# A minibinder along the sheet edge of adenosylmethionine decarboxylase

The starting design is a 79-residue minibinder that meets its target, adenosylmethionine decarboxylase, with a helix and a strand. All the structures and binding changes described here come from computation, not from experiment.

Target sequence: MEIKGQHAILDAWLAEWPGDDAILAACERAIDASGMHVECSTVKRFEPSGVTAVWILSESHFTVHTYPEHAYLSVDCYTCGTEGDPGAAIAALRELLSIKWLKYSLNSRGVLPERMHGPRSRPASALEA

Starting binder: GNIHILLKMLKKEKAAKIFFKLVLKYVKKHGIKKYTLFGWKKGKNYFVEIISNENLDAVEEEVMKEFEEYEERERKKNQ

Backbone model:
Amino acid sequence: MEIKGQHAILDAWLAEWPGDDAILAACERAIDASGMHVECSTVKRFEPSGVTAVWILSESHFTVHTYPEHAYLSVDCYTCGTEGDPGAAIAALRELLSIKWLKYSLNSRGVLPERMHGPRSRPASALEA
Amino acid sequence: GNIHILLKMLKKEKAAKIFFKLVLKYVKKHGIKKYTLFGWKKGKNYFVEIISNENLDAVEEEVMKEFEEYEERERKKNQ
Repeated sequence: MEIKGQHAILDAWLAEWPGDDAILAACERAIDASGMHVECSTVKRFEPSGVTAVWILSESHFTVHTYPEHAYLSVDCYTCGTEGDPGAAIAALRELLSIKWLKYSLNSRGVLPERMHGPRSRPASALEA
Repeated sequence: GNIHILLKMLKKEKAAKIFFKLVLKYVKKHGIKKYTLFGWKKGKNYFVEIISNENLDAVEEEVMKEFEEYEERERKKNQ
């Protein structure tokens, strides 16, 4: 069985901060654009400002953290399958929010390293035994 | 490892958003599994940059082709 996890990470600074509730609404629309289905969600609101929200998806999760005082947000999205498109979610966020600078990284997860498959990928037991 | 980079400067925000979406479309189509994509404004210019240790030649070719078609349509609309 092949593990096909993808981990999407976004750092975004906005030119104009629309408020935390507007950010949450944009995230929900971005998740819809990605083709991923929300099972449930929770929001933690901080004083004096800022939110953390987590959406549990049929395919994993989508999390946002806001820092209104810096006009900054971070998103963390993990998917477990071939359905859903985290890139589509990020593209939607860029359309919905006034982003002046972003960094988006995608990494595959669950891929067995080649060093564990090759002639030199022996467990430490080859050195201990 | 080799580092592959595609960087584009654009003069209009709409063009930058379209270029960004095209990069995302074609990294998905070509199965690029690890990359970092940047978008930023500096002065009057907009930048989109993608960096990967995976080969981006096919992505670049398709992005540039479709983006050129977009730009041609925009020039004709303004004529």

The binder's second strand pairs with an edge strand of the target, making backbone hydrogen bonds from Tyr35, Leu37, Gly39 and Lys41 to target Leu106, Tyr104, Leu102 and Lys100. Binder Lys33 continues the pairing to target Ser108. Alongside, the binder's first helix lays Phe20 and Leu24 between that edge and a target helix running from Gly87 to Glu95, and binder Lys28 reaches target Asp85. Each step alters the running best, initially this design, and is judged against it.

## The first helix and the rim

Step 1, K17Y/K28D/F38H, is predicted to weaken binding. The binder adopts a different pose, and none of the new side chains keeps a steady contact. Lys17 had grazed target Arg94 and Glu95, Lys28 had rested against Asp85, and Phe38 had covered Trp101 and Lys103. An aspartate near Asp85 could be repelled, but the changes cannot be judged separately.

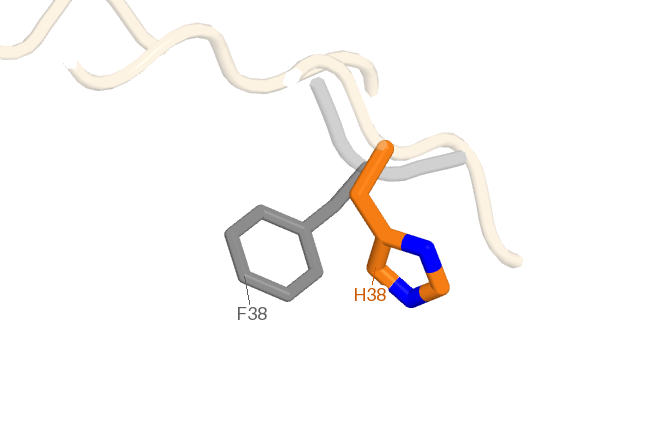
F38H, with the old binder laid onto the new pose and no target residue near enough to draw; close-ups show old side chains gray, new ones orange and target residues blue. Each close-up shows one of several predicted models, with close polar atoms joined by dashes; the text follows the consensus of the predictions, so the two can differ.

In step 2, the E13D variant's predicted grip is tighter than before. Neither side chain at this binder helix position touches the target steadily, so the contacts do not explain the gain. Asp13 is carried forward.

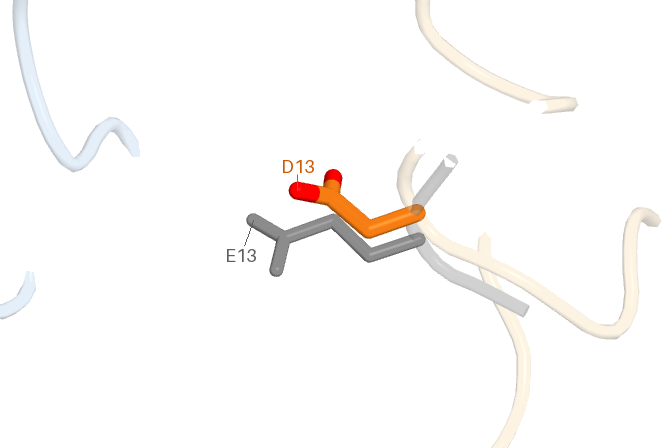
E13D, with no target residue close enough to draw.

Step 3, K28M, leaves computed engagement comparable to the running best. Methionine leans on target Asp85 as lysine did, which suggests that a positive charge is dispensable here. Lys28 stays.

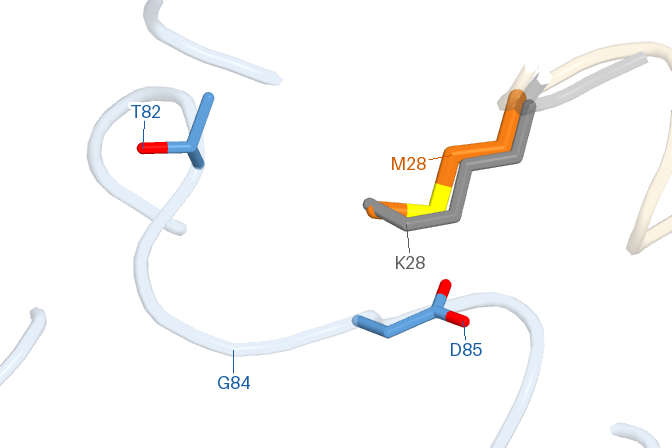
K28M beside target Thr82, Gly84 and Asp85.

## The helix face

Introduce F20Y, in step 4, and you get a steep decline in predicted binding. Binder Phe20 sits against target Ile90, Arg94 and Leu102, whereas tyrosine keeps only Arg94. The hydroxyl probably fits poorly among these nonpolar groups. Binder Asp13 gains a salt bridge to Arg94, but binder Lys17 also ends up near that positive charge and leaves Glu95.

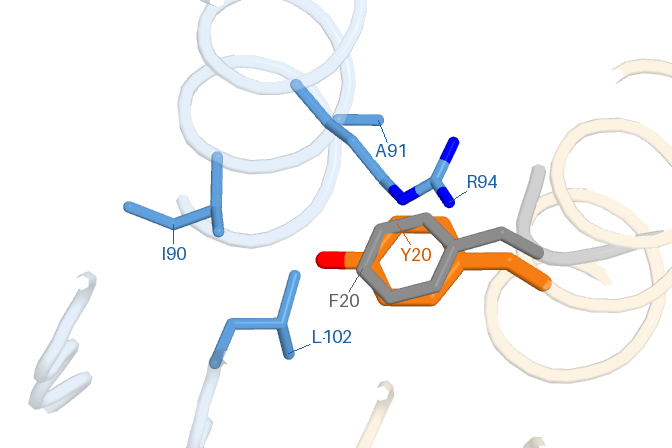
F20Y among target Ile90, Ala91, Arg94 and Leu102.

Following L24Y, in step 5, the modelled complex is far less stable. Binder Leu24 fits against target Gly87, Ala91 and Tyr104. Tyrosine adds hydrogen bonds to Asp85 and the Gly87 backbone but gives up Ala91, while binder Lys21 replaces Lys17 against target Glu95. I infer that a compact nonpolar fit matters more here than added hydrogen bonds.

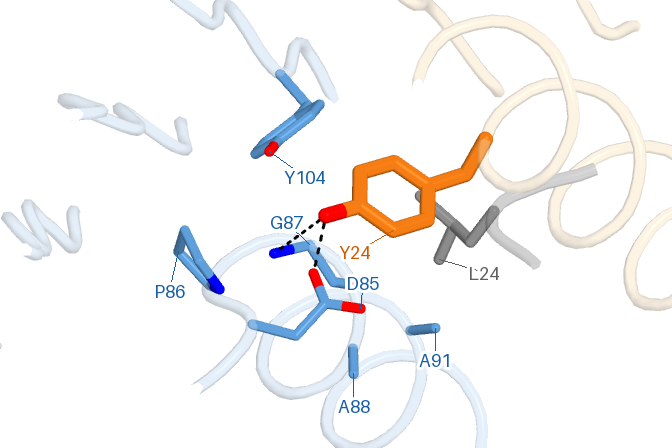
L24Y near target Asp85, Gly87, Ala91 and Tyr104.

## The paired strand and its neighbours

Step 6, Y35F/G39F/W40Y, is predicted to weaken binding greatly. The pose shifts. Binder position 35 loses its hold on target Tyr104 and Leu106, position 39 loses its backbone bond to Leu102, and Tyr40 only brushes Trp101 and Leu102. Much of the strand pairing comes undone, though no single change can be blamed.

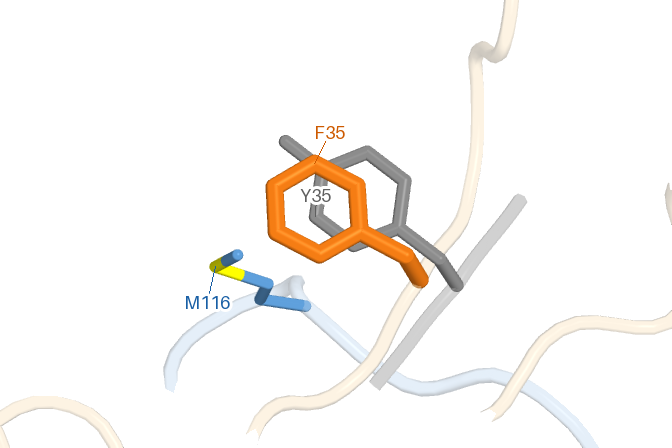
Y35F near target Met116, with the old binder laid onto the new pose.

In step 7, the W40Y variant's expected grip is no tighter or looser than before. Tyrosine lies against target Trp101 just as tryptophan does, so either ring seems to serve, and this change alone does not account for step 6. Trp40 stays.

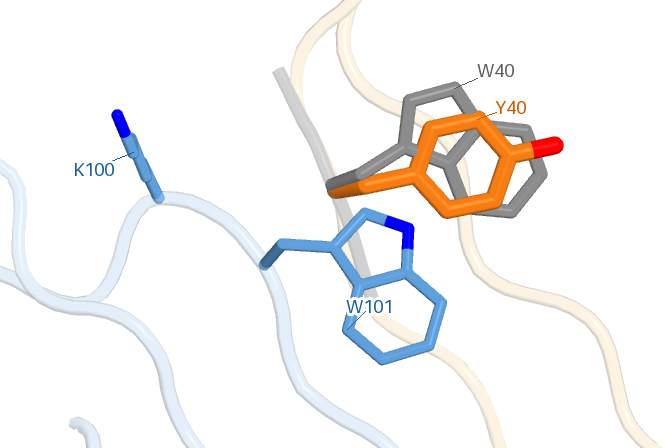
W40Y beside target Lys100 and Trp101.

Step 8, K21R/G39E, improves predicted engagement relative to the running best. Binder Lys21 had only skimmed target Ala91 and Glu95; arginine settles against Ala91 and forms a salt bridge with Glu95. Glu39 keeps glycine's backbone bond to target Leu102, adds side-chain contact with Leu102 and Arg94, and pairs with the Arg94 charge. Binder Asp13 also bridges to Arg94, although Lys17 brings a like charge close. Matching the charges on the target helix is a plausible explanation, and both changes are carried forward with the credit shared.

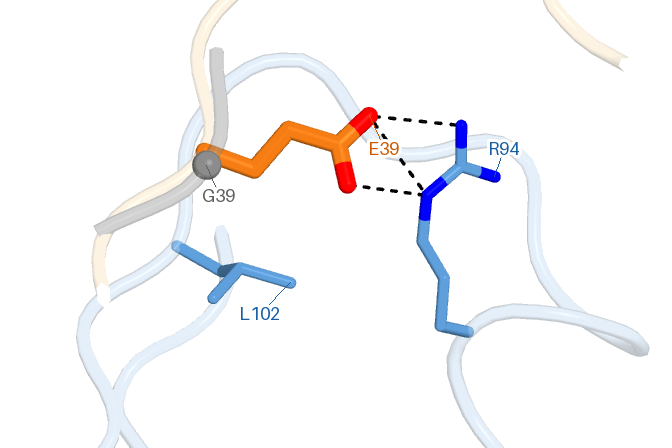
G39E with target Arg94 and Leu102.

Introduce I32Q, in step 9, and predicted binding falls sharply. The variant cannot be placed reliably on the target. Ile32, in the binder loop before the strand, makes only a glancing contact with target Leu106, too little to explain this. It may help hold the binder's own loop in shape.

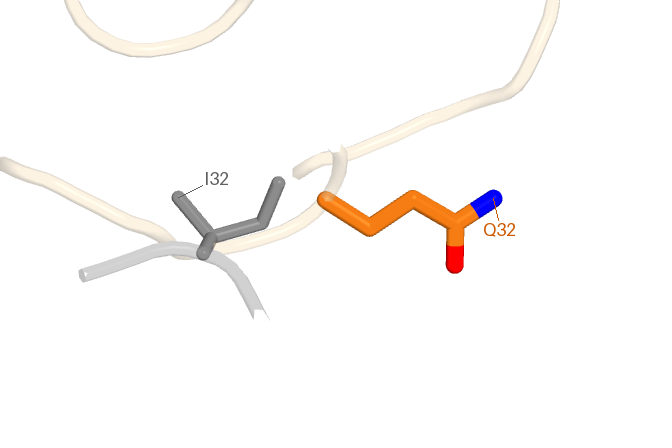
I32Q, with no target residue near enough to show.

## The seam between helix and strand

Following L24F/L37I/E39R, in step 10, the complex is expected to be much less stable. No dependable pose emerges. In the running best, binder Leu24 touches target Gly87, Ile90, Ala91 and Tyr104, Leu37 lies against Tyr104, and Glu39 pairs with Arg94. An arginine facing Arg94 could turn attraction into repulsion, but both leucines change as well.

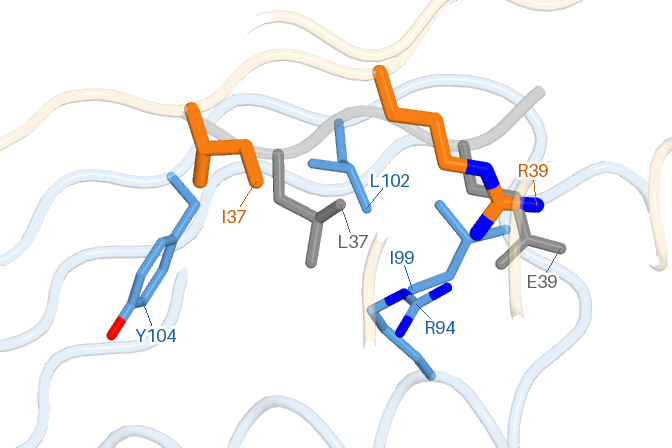
E39R and L37I near target Arg94, Ile99, Leu102 and Tyr104.

Step 11, L24K, severely weakens predicted binding. Again the binder finds no convincing position. Lysine would bring a charge into the largely nonpolar patch that leucine covers, and burying it there is probably costly.

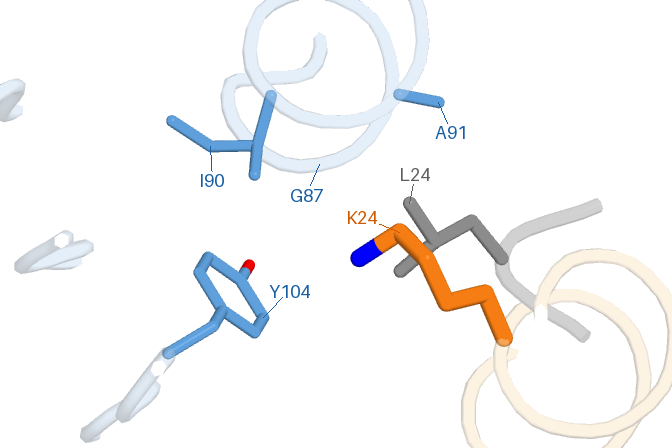
L24K among target Gly87, Ile90, Ala91 and Tyr104.

In step 12, the L37Y variant's computed grip is looser than before. Tyrosine keeps leucine's backbone bond and side-chain contact with target Tyr104 and also reaches Leu102. Binder Phe20, however, trades Leu102 for Tyr104, as though nudged aside by the added ring. Binder Lys28 gains a salt bridge to target Asp85 and Lys33 gains contact with Ser108, apparently without compensating.

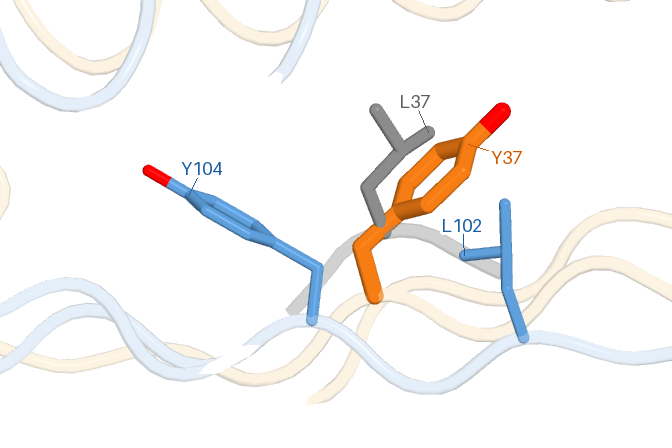
L37Y against target Leu102 and Tyr104.

## The loop and the flanks of the helix

Step 13, K28H/K34N/F38Y, raises modelled engagement above the running best. Binder His28 keeps the contact with target Asp85, and Tyr38 covers Trp101 and Lys103 as phenylalanine did. Where Lys34 had lightly touched target Leu106 and Asn107, asparagine hydrogen bonds to the backbone and side chain of Ser108. Binder Tyr35 gains a hydrogen bond to target Tyr104, while Thr36 exchanges its hydrogen bond to Ser105 for simple contact. Asn34 may secure the end of the pairing, but it is never tested alone. All three changes are carried forward.

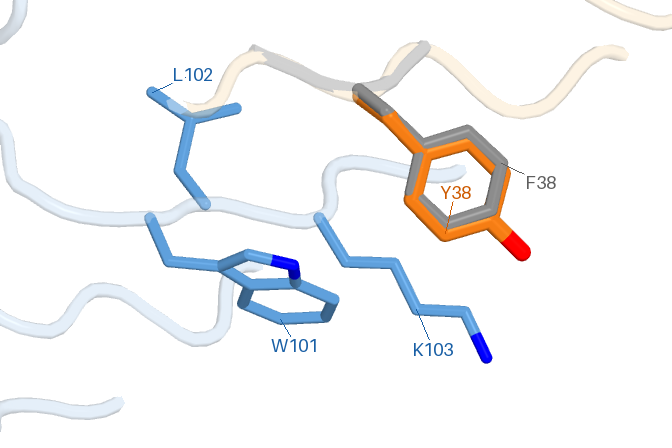
F38Y beside target Trp101, Leu102 and Lys103.

Introduce K17E/K33E, in step 14, and the prediction is a decline in binding. Binder Lys17, despite lying near target Arg94, touches both it and Glu95 and hydrogen bonds to the Glu95 backbone. Glutamate loses that bond and sets a negative charge beside Glu95, a possible penalty. Glu33 preserves the backbone bond to target Ser108. Binder Leu24 also slips off target Ile90 and Tyr35 loses its hydrogen bond to Tyr104, while Thr36 regains its bond to Ser105.

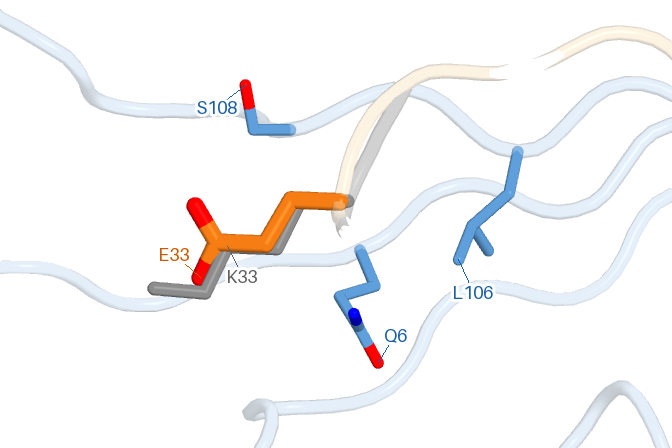
K33E near target Gln6, Leu106 and Ser108, with the old binder laid onto the new pose.

Following R21N/H28Y/K41L, in step 15, the predicted complex is far less stable. Its arrangement is too uncertain to assign new contacts. Asparagine cannot reproduce binder Arg21's salt bridge to target Glu95, but the changes also affect His28, against Asp85, and Lys41, backbone-bonded to Lys100, so the cause stays open.

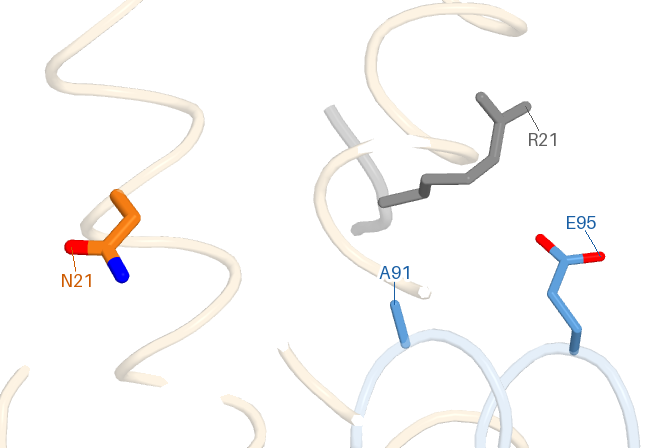
R21N near target Ala91 and Glu95, with the variant laid onto the earlier design's pose.

Step 16, L24F, is predicted to weaken binding substantially. Phenylalanine retains target Gly87, Ile90 and Tyr104 but, like tyrosine earlier, loses Ala91. Binder Lys17 and Tyr35 lose their hydrogen bonds to the target, though Thr36 recovers its own. Being nonpolar seems insufficient here: leucine's size and shape probably count too.

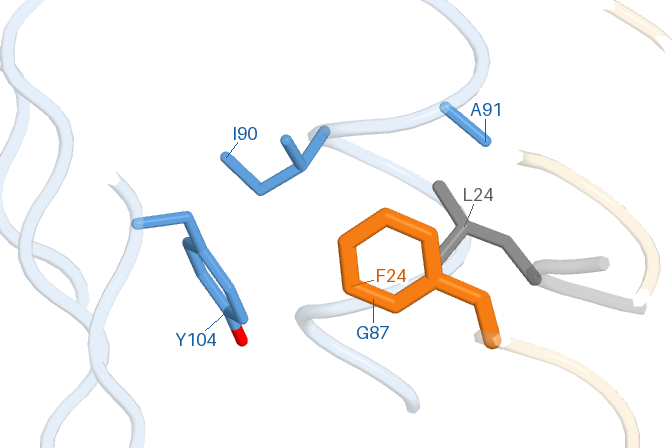
L24F among target Gly87, Ile90, Ala91 and Tyr104.

## The whole interface

The best design comes from step 13 and carries E13D/K21R/K28H/K34N/F38Y/G39E. Its interface is modelled with confidence, and it is predicted to bind far better than the start.

Final binder: GNIHILLKMLKKDKAAKIFFRLVLKYVHKHGIKNYTLYEWKKGKNYFVEIISNENLDAVEEEVMKEFEEYEERERKKNQ

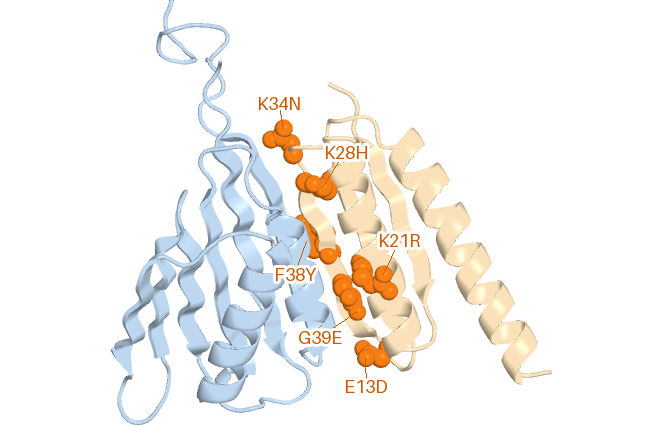
The final complex, with the target pale blue, the binder pale orange and side chains that differ from the start as orange spheres.

The predictions favor a binder that pairs with the target's edge from Lys100 to Ser108 and fills the adjoining seam with closely fitting nonpolar side chains: Phe20 against target Ile90, Ala91 and Leu102, Leu24 over Gly87 and Ala91, and Leu37 against Tyr104. They also favor keeping binder Ile32, and accept either tryptophan or tyrosine at binder position 40, beside target Trp101.

Around that core, the favored designs offer complementary partners: binder Asp13 and Glu39 for target Arg94, Arg21 for Glu95, and Asn34 for Ser108, although only Asp13 is tested alone. Binder position 28 appears to accept lysine, methionine or histidine. The things to avoid are tyrosine at binder positions 20 or 37, a ring or a lysine at 24, glutamine at 32 and, more tentatively, new like charges facing target Asp85, Arg94 or Glu95.